Designing a minibinder against a GIY-YIG domain-containing protein

The binder covers an exposed strand of the target, a GIY-YIG domain-containing protein, along with neighbouring helices and loops that mix hydrophobic and charged side chains. In the 72-residue starting design, the second strand pairs with that target strand, and the second helix lies against a target helix.

Target sequence: MFYVYVLKSKKDEKLYIGYTNDLKRRIQEHNSAHTRSIKSRLPFTLVYYEAYHSLQDARIREERLKQFKNSYTELKKRIRHSLNEI

Starting binder: QTEEERRRERRRRRIRAAFERAAERIRRRHGGEPPRARDIEVEPGDIIIVTLAGVPSYSMFVELFDAIEAAA

Here is the predicted structure of the unmutated complex.
Amino acid sequence: MFYVYVLKSKKDEKLYIGYTNDLKRRIQEHNSAHTRSIKSRLPFTLVYYEAYHSLQDARIREERLKQFKNSYTELKKRIRHSLNEI
Amino acid sequence: QTEEERRRERRRRRIRAAFERAAERIRRRHGGEPPRARDIEVEPGDIIIVTLAGVPSYSMFVELFDAIEAAA
Repeated sequence: MFYVYVLKSKKDEKLYIGYTNDLKRRIQEHNSAHTRSIKSRLPFTLVYYEAYHSLQDARIREERLKQFKNSYTELKKRIRHSLNEI
Repeated sequence: QTEEERRRERRRRRIRAAFERAAERIRRRHGGEPPRARDIEVEPGDIIIVTLAGVPSYSMFVELFDAIEAAA
């Protein structure tokens, strides 16, 4: 299984979007000192994920979320209530 | 409604039930508000979508995630 996931930074309230084949390890890595690019934004909360059978489908989805404002806007609408809680 | 739609609906219900059992175990162990999945959807192509709320720790996430994966 391949995962497209969305984290919310408690520090800046902004989202982080990624993909992985090991969601548990990746979440742990994001919330540790090991991920330098996101260390200044800790802590992160997982708010959303999509599970794909195909790696290619997961990569395409993640790219579209990062590159296309309307895809990102539609995602934010779907998870609006989760974004407003804790 | 097609047979594929009914199959996806049964799968969605199975995943939801597994999540709720795991969330209840967490609630009993830690107290407070239980973790919730706001959306659990099964889309064409066996795509599973999960929107979480109230998942406060990594250990709770792992328990919920393992329950979803086992039911998927």

All structures and binding outcomes here are computed predictions, and none comes from an experiment. Each mutant is made from and compared with the parent, the best design so far. Target residues are always labelled as such, and all others belong to the binder.

1. Q: What does F65W, in the second helix, do? A: It is predicted to destabilize the complex greatly. F65 sits among target Y3, L23, K24 and Y49, whereas the mutant has no reliable placement on the target. The larger indole ring probably does not fit that space, and F65 stays.

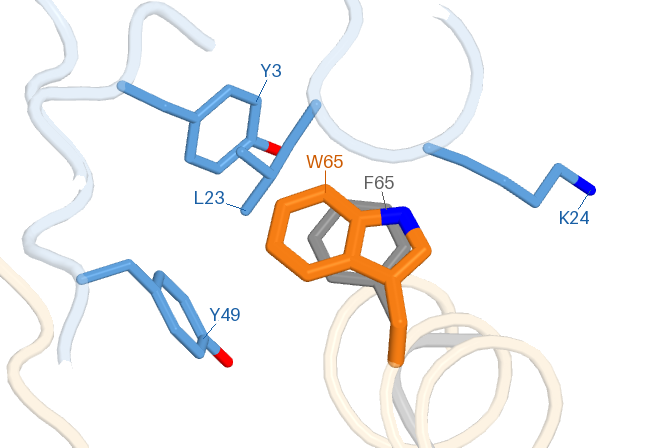
F65W, with the old side chain in gray, the new one in orange and target Y3, L23, K24 and Y49 in blue. These views use one predicted model apiece and draw its polar contacts as dashes; the text counts only contacts that most of the models share.

2. Q: How does I49T/V62A, in the second strand and second helix, fare? A: The modelled interface improves, and this mutant becomes the parent. T49 keeps isoleucine's packing against target Y48 and E50 and adds a hydrogen bond to target R78, while A62 largely loses contact with target K24. Elsewhere, E43 gains a salt bridge to target R78, D66 settles against target K24, and T51 leaves target Y48. The new hydroxyl plausibly helps, though this pair cannot separate the two replacements.

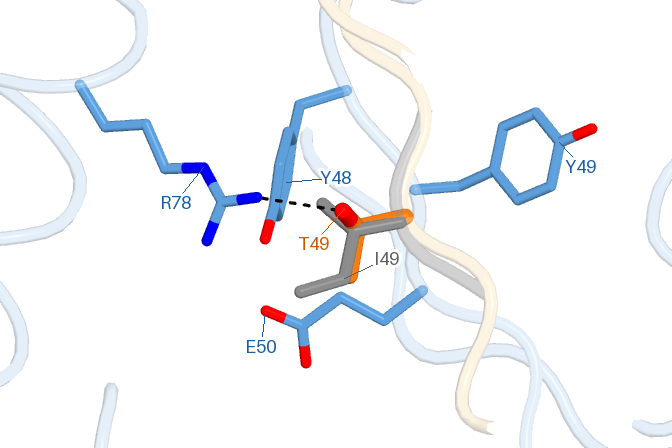
I49T beside target Y48, E50 and R78.

3. Q: What follows from Y58N, in the second helix? A: The predicted effect is about neutral, and the parent stays. Y58 lies against target K24 and Q28, while the shorter asparagine reaches only the latter. The ring's extra contact seems to contribute little.

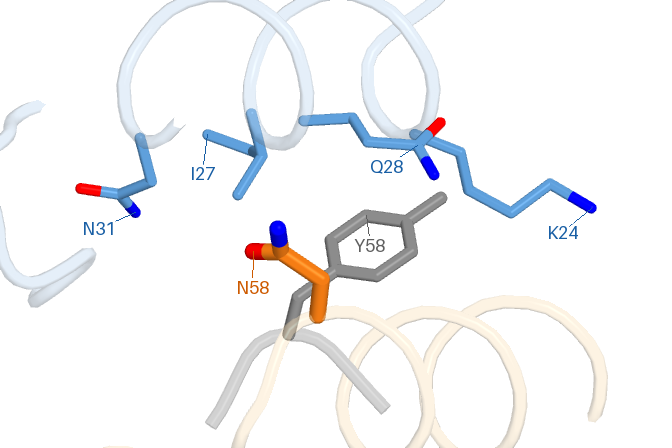
Y58N near target K24, I27, Q28 and N31.

4. Q: What about I47E/E69Y, in the second strand and second helix? A: The modelled interface deteriorates sharply. In the parent, I47 rests on target Y52, and E69 both touches and hydrogen-bonds to target Y3. The mutant's binding position is uncertain. A charge at a hydrophobic contact, a bulky ring in place of glutamate, or both could be responsible.

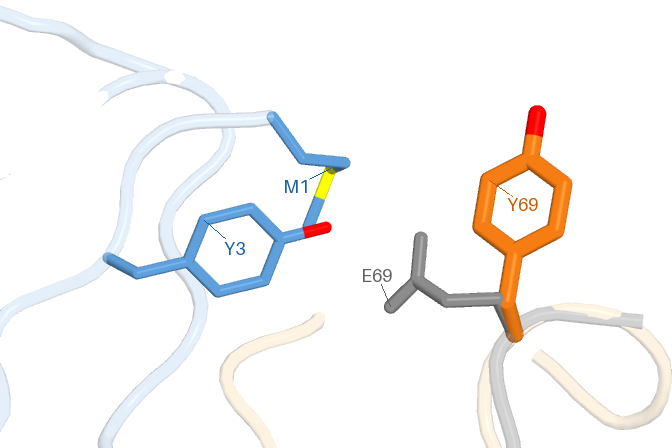
E69Y laid onto the parent's pose, with target M1 and Y3.

5. Q: How does the complex respond to S57P/I68V, in a loop and the second helix? A: The predicted effect is negative. Position 57 has no lasting target contact with either side chain, and position 68 only grazes target Y49 in both designs. T49 even gains packing against target R78, so the contacts do not explain the loss.

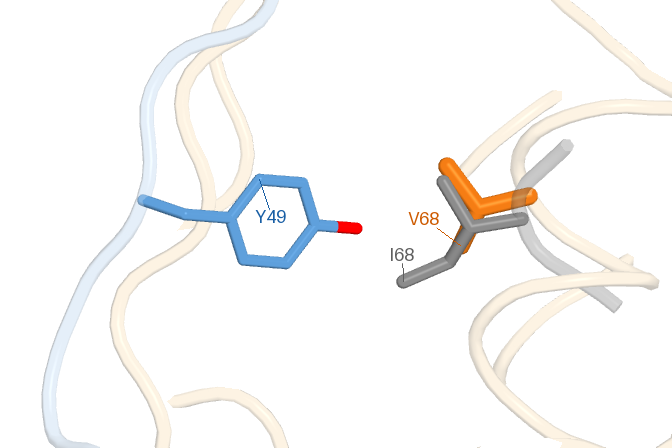
I68V beside target Y49.

6. Q: What comes of I48V/T49I, both in the second strand? A: The pair is predicted to destabilize the complex. Position 48 keeps its backbone hydrogen bond to target A51. I49 still meets target Y48 and E50 but has no hydroxyl to offer target R78. This fits a useful role for threonine, although the shorter V48 may also have a cost.

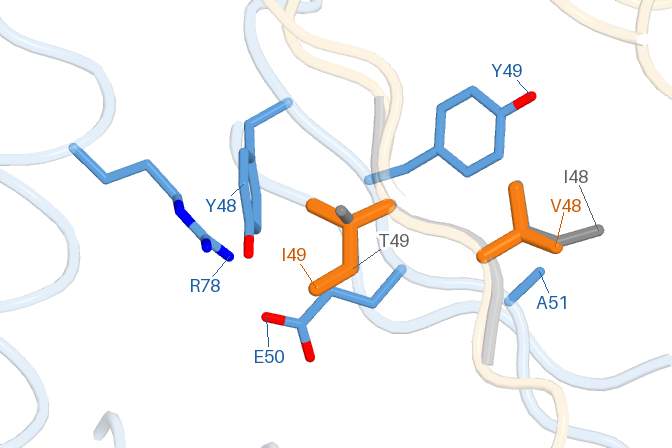
I48V/T49I with target Y48, E50, A51 and R78.

7. Q: What happens with L52W/A62D, in the second strand and second helix? A: The predicted effect is strongly negative, and no dependable bound arrangement emerges. In the parent, L52 touches target L46, and its backbone hydrogen-bonds to target V47 and S82. Tryptophan may crowd this pairing. The aspartate, replacing an alanine that only brushes target K24, could share the blame.

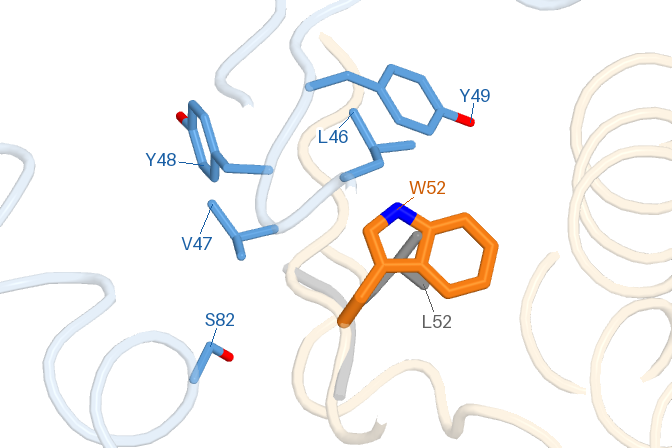
L52W among target L46, V47, Y48 and S82.

8. Q: What does T51A, in the second strand, do? A: It is predicted to stabilize the complex and is carried forward. Alanine keeps the contact with target I79, although L52 no longer packs against target L46, nor D66 against target K24. A gain despite lost contacts suggests that a small side chain fits this spot more comfortably than a branched one.

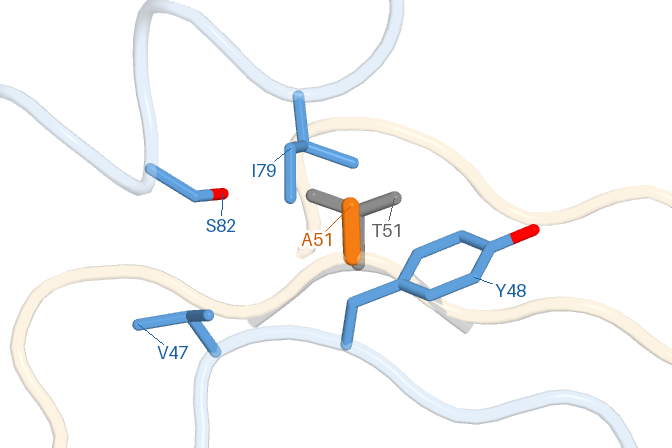
T51A with target Y48, I79 and S82.

9. Q: How does E43D/A51T, with a replacement in each strand, fare? A: The modelled interface deteriorates. Aspartate, one carbon shorter than glutamate, loses the salt bridge to target R78. T51 touches target Y48 as well as target I79, and L52 again meets target L46. Threonine has already fared worse than alanine here, and the lost bridge may add to the cost.

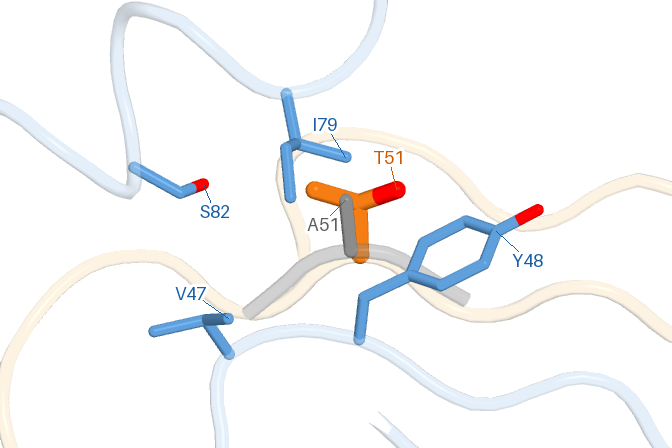
A51T with target Y48, I79 and S82.

10. Q: What about A51V on its own? A: Its predicted effect is negative, so A51 remains. Valine keeps the contact with target I79, adds one with target Y48, and restores the packing of L52 against target L46. Since polar threonine and nonpolar valine both trail alanine, size or branching is a likelier problem than polarity.

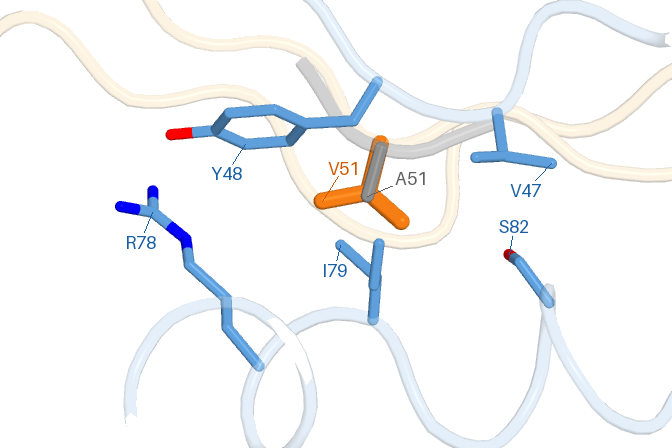
A51V near target Y48, R78 and I79.

11. Q: What follows from V50F/Y58D, in the second strand and second helix? A: This mutant is predicted to destabilize the complex severely. F50 retains valine's backbone hydrogen bond and packing with target Y49. D58 trades tyrosine's contacts with target K24, I27 and Q28 for a hydrogen bond to target N31, and A62 now meets target K24. Because Y58N is tolerated, the bulk of F50 or the charge of D58 seems a likelier cause than loss of the tyrosine ring alone.

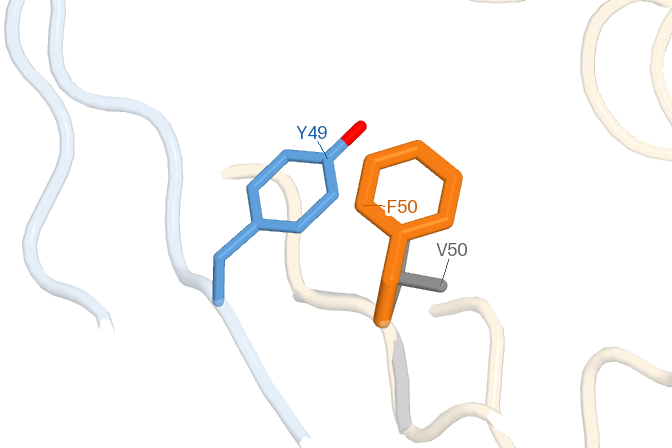
V50F beside target Y49.

12. Q: What comes of R38E/A53E, in the first strand and a loop? A: The predicted effect is positive, making this the new parent. R38 simply leans on target H81. E38 lies against target I79 and H81, and hydrogen-bonds to the backbone of target R80, H81 and S82 and to that serine's side chain. A carboxylate suits exposed backbone NH groups, which may explain the gain. However, E53 also adds packing with target H81 and S82, despite the nearby negative charge of target E85, so neither replacement can take sole credit.

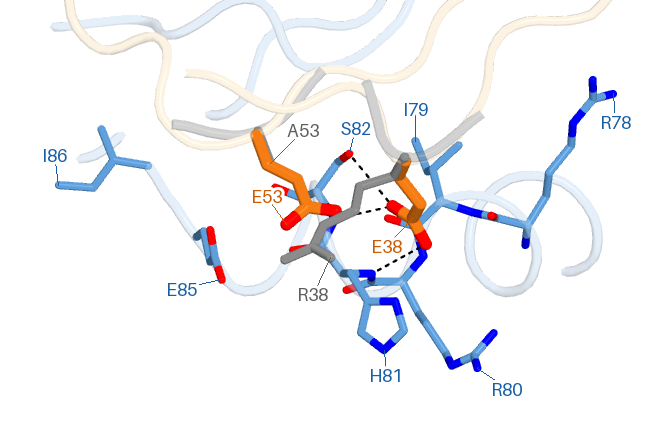
R38E/A53E with target I79, R80, H81, S82 and E85.

13. Q: How does the complex respond to L52Q, in the second strand? A: The modelled interface deteriorates greatly. The backbone of L52 bonds to target V47 and S82, but the mutant cannot be placed with any certainty. Glutamine has the same backbone groups, so leucine's hydrophobic side chain probably helps hold the strand in position.

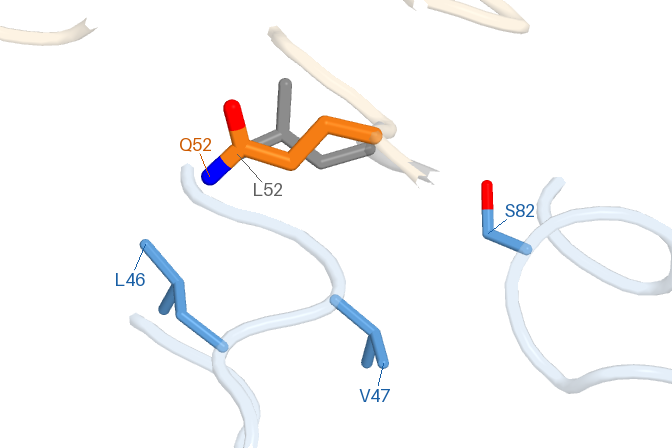
L52Q near target L46, V47 and S82.

14. Q: What happens with T49L/A51I, both in the second strand? A: The predicted effect is large and negative. L49 keeps threonine's packing but loses the hydrogen bond to target R78, while I51 reaches beyond target I79 to target Y48 and R78. L52 regains target L46, but E38 loses its contact with target I79 and its bonds to the backbone of target R80 and H81. Bulk at position 51 may push this stretch of the target away from E38.

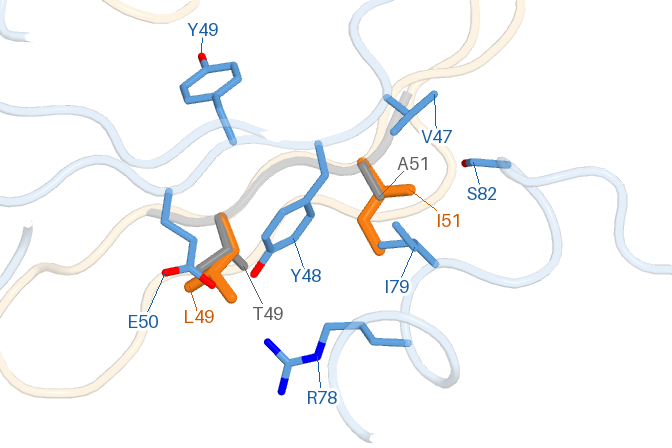
T49L/A51I with target Y48, E50, R78 and I79.

15. Q: What does D46N/I47L, early in the second strand, do? A: It is predicted to destabilize the complex. Position 46 makes only glancing contacts before and after. L47 keeps the contact with target Y52 and adds target E50, while E43 loses its salt bridge to target R78. That loss, also seen in mutant 9, may contribute.

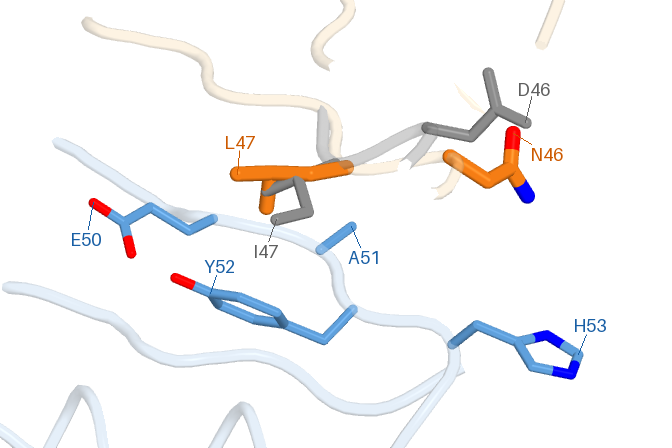
D46N/I47L beside target E50, A51, Y52 and H53.

16. Q: How does E38P/I68M, in the first strand and second helix, fare? A: The modelled interface is about as good as before, and the parent is kept. Proline gives up the hydrogen bonds of E38 and only skims target S82, and E69 loses its packing with target Y3. Meanwhile, M68 makes fuller contact with target Y49, and L52 regains target L46. Either gains offset losses, or the E38 network matters less than it appears to.

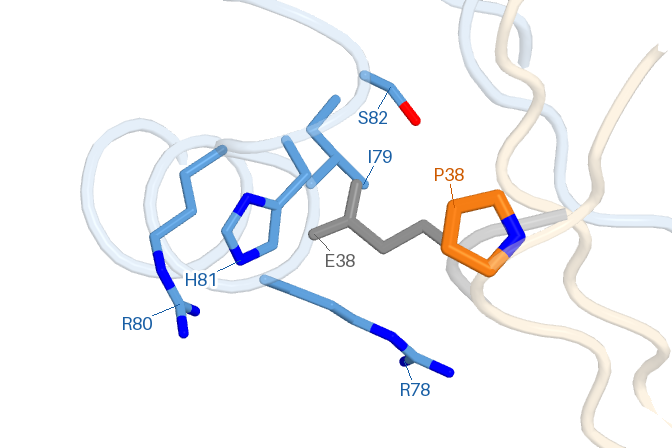
E38P near target I79, R80, H81 and S82.

17. Q: What about I47Y/I48G, both in the second strand? A: The pair is predicted to destabilize the complex greatly. The parent sets I47 against target Y52 and pairs the backbone of I48 with target A51, but the mutant finds no convincing way to dock. Flexible glycine may loosen the strand, or tyrosine may be too large.

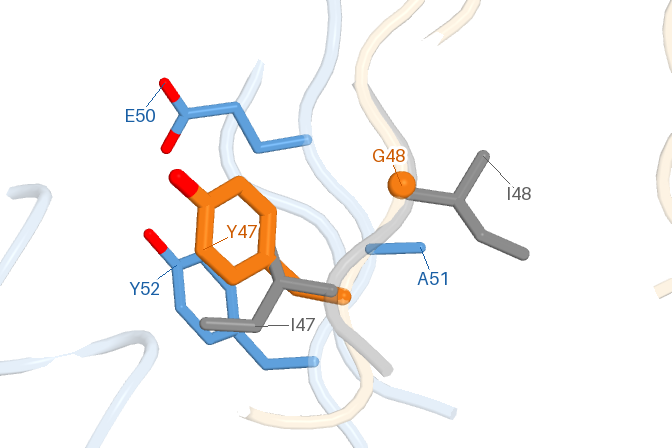
I47Y/I48G with target E50, A51 and Y52.

18. Q: What follows from I47V on its own? A: The prediction is essentially unchanged, and I47 stays. Valine rests on target Y52 as isoleucine does, so a smaller branched hydrophobic side chain seems sufficient.

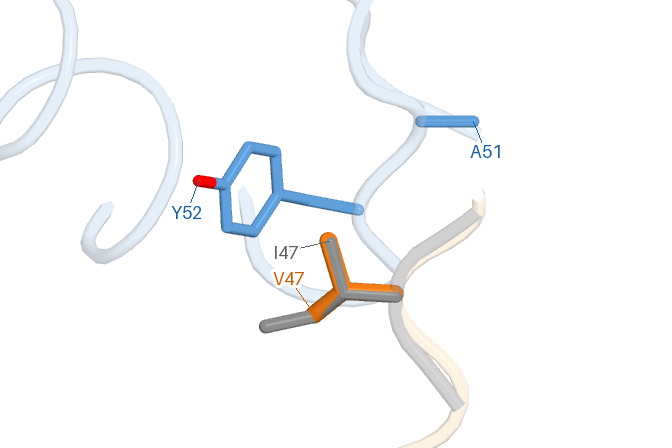
I47V beside target A51 and Y52.

19. Q: What comes of D39N/V55E, in the first strand and a loop? A: The modelled interface improves, and both replacements are kept. N39 exchanges a salt bridge with target R78 for a hydrogen bond to that residue's backbone. Where V55 scarcely reaches target T45, E55 lies against target K10 and T45 and forms a salt bridge with target K8. These lysines may outweigh repulsion from nearby target E13 and the lost packing of E53 against target S82, though the share of each replacement is unknown.

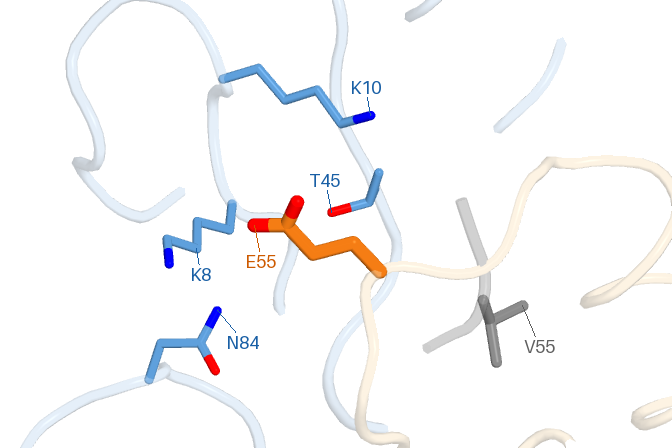
V55E with target K8, K10, T45 and N84.

Mutant 19 is the best design overall, with a modelled interface far better than that of the starting design. It carries R38E/D39N/I49T/T51A/A53E/V55E/V62A.

Final binder: QTEEERRRERRRRRIRAAFERAAERIRRRHGGEPPRAENIEVEPGDIITVALEGEPSYSMFAELFDAIEAAA

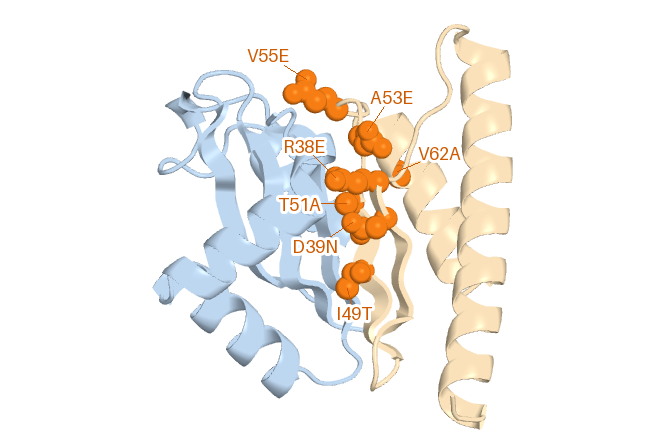
The final complex, with the target in pale blue, the binder in pale orange and side chains that differ from the start as orange spheres.

The predictions favor a binder whose strand pairs through the backbone of positions 48, 50 and 52 with target A51, Y49 and V47. Along that strand, they prefer isoleucine or valine at 47, threonine at 49, a small alanine at 51 and leucine at 52. On the helix, F61 and F65 cover the patch around target L23 and K24, while D66 and E69 make polar contacts with target K24 and Y3.

Around this core, the favored designs offer acidic or polar partners: E43 and N39 for target R78, E55 for target K8, and E38 for the backbone around target H81. Support for these comes only from paired replacements, and E38 may be dispensable.

The predictions most clearly disfavor tryptophan at 65, branched side chains at 51 and glutamine at 52. Paired replacements also caution against large rings, glycine or added charge in the pairing strand. On this target, an added contact does not by itself mean stronger predicted binding.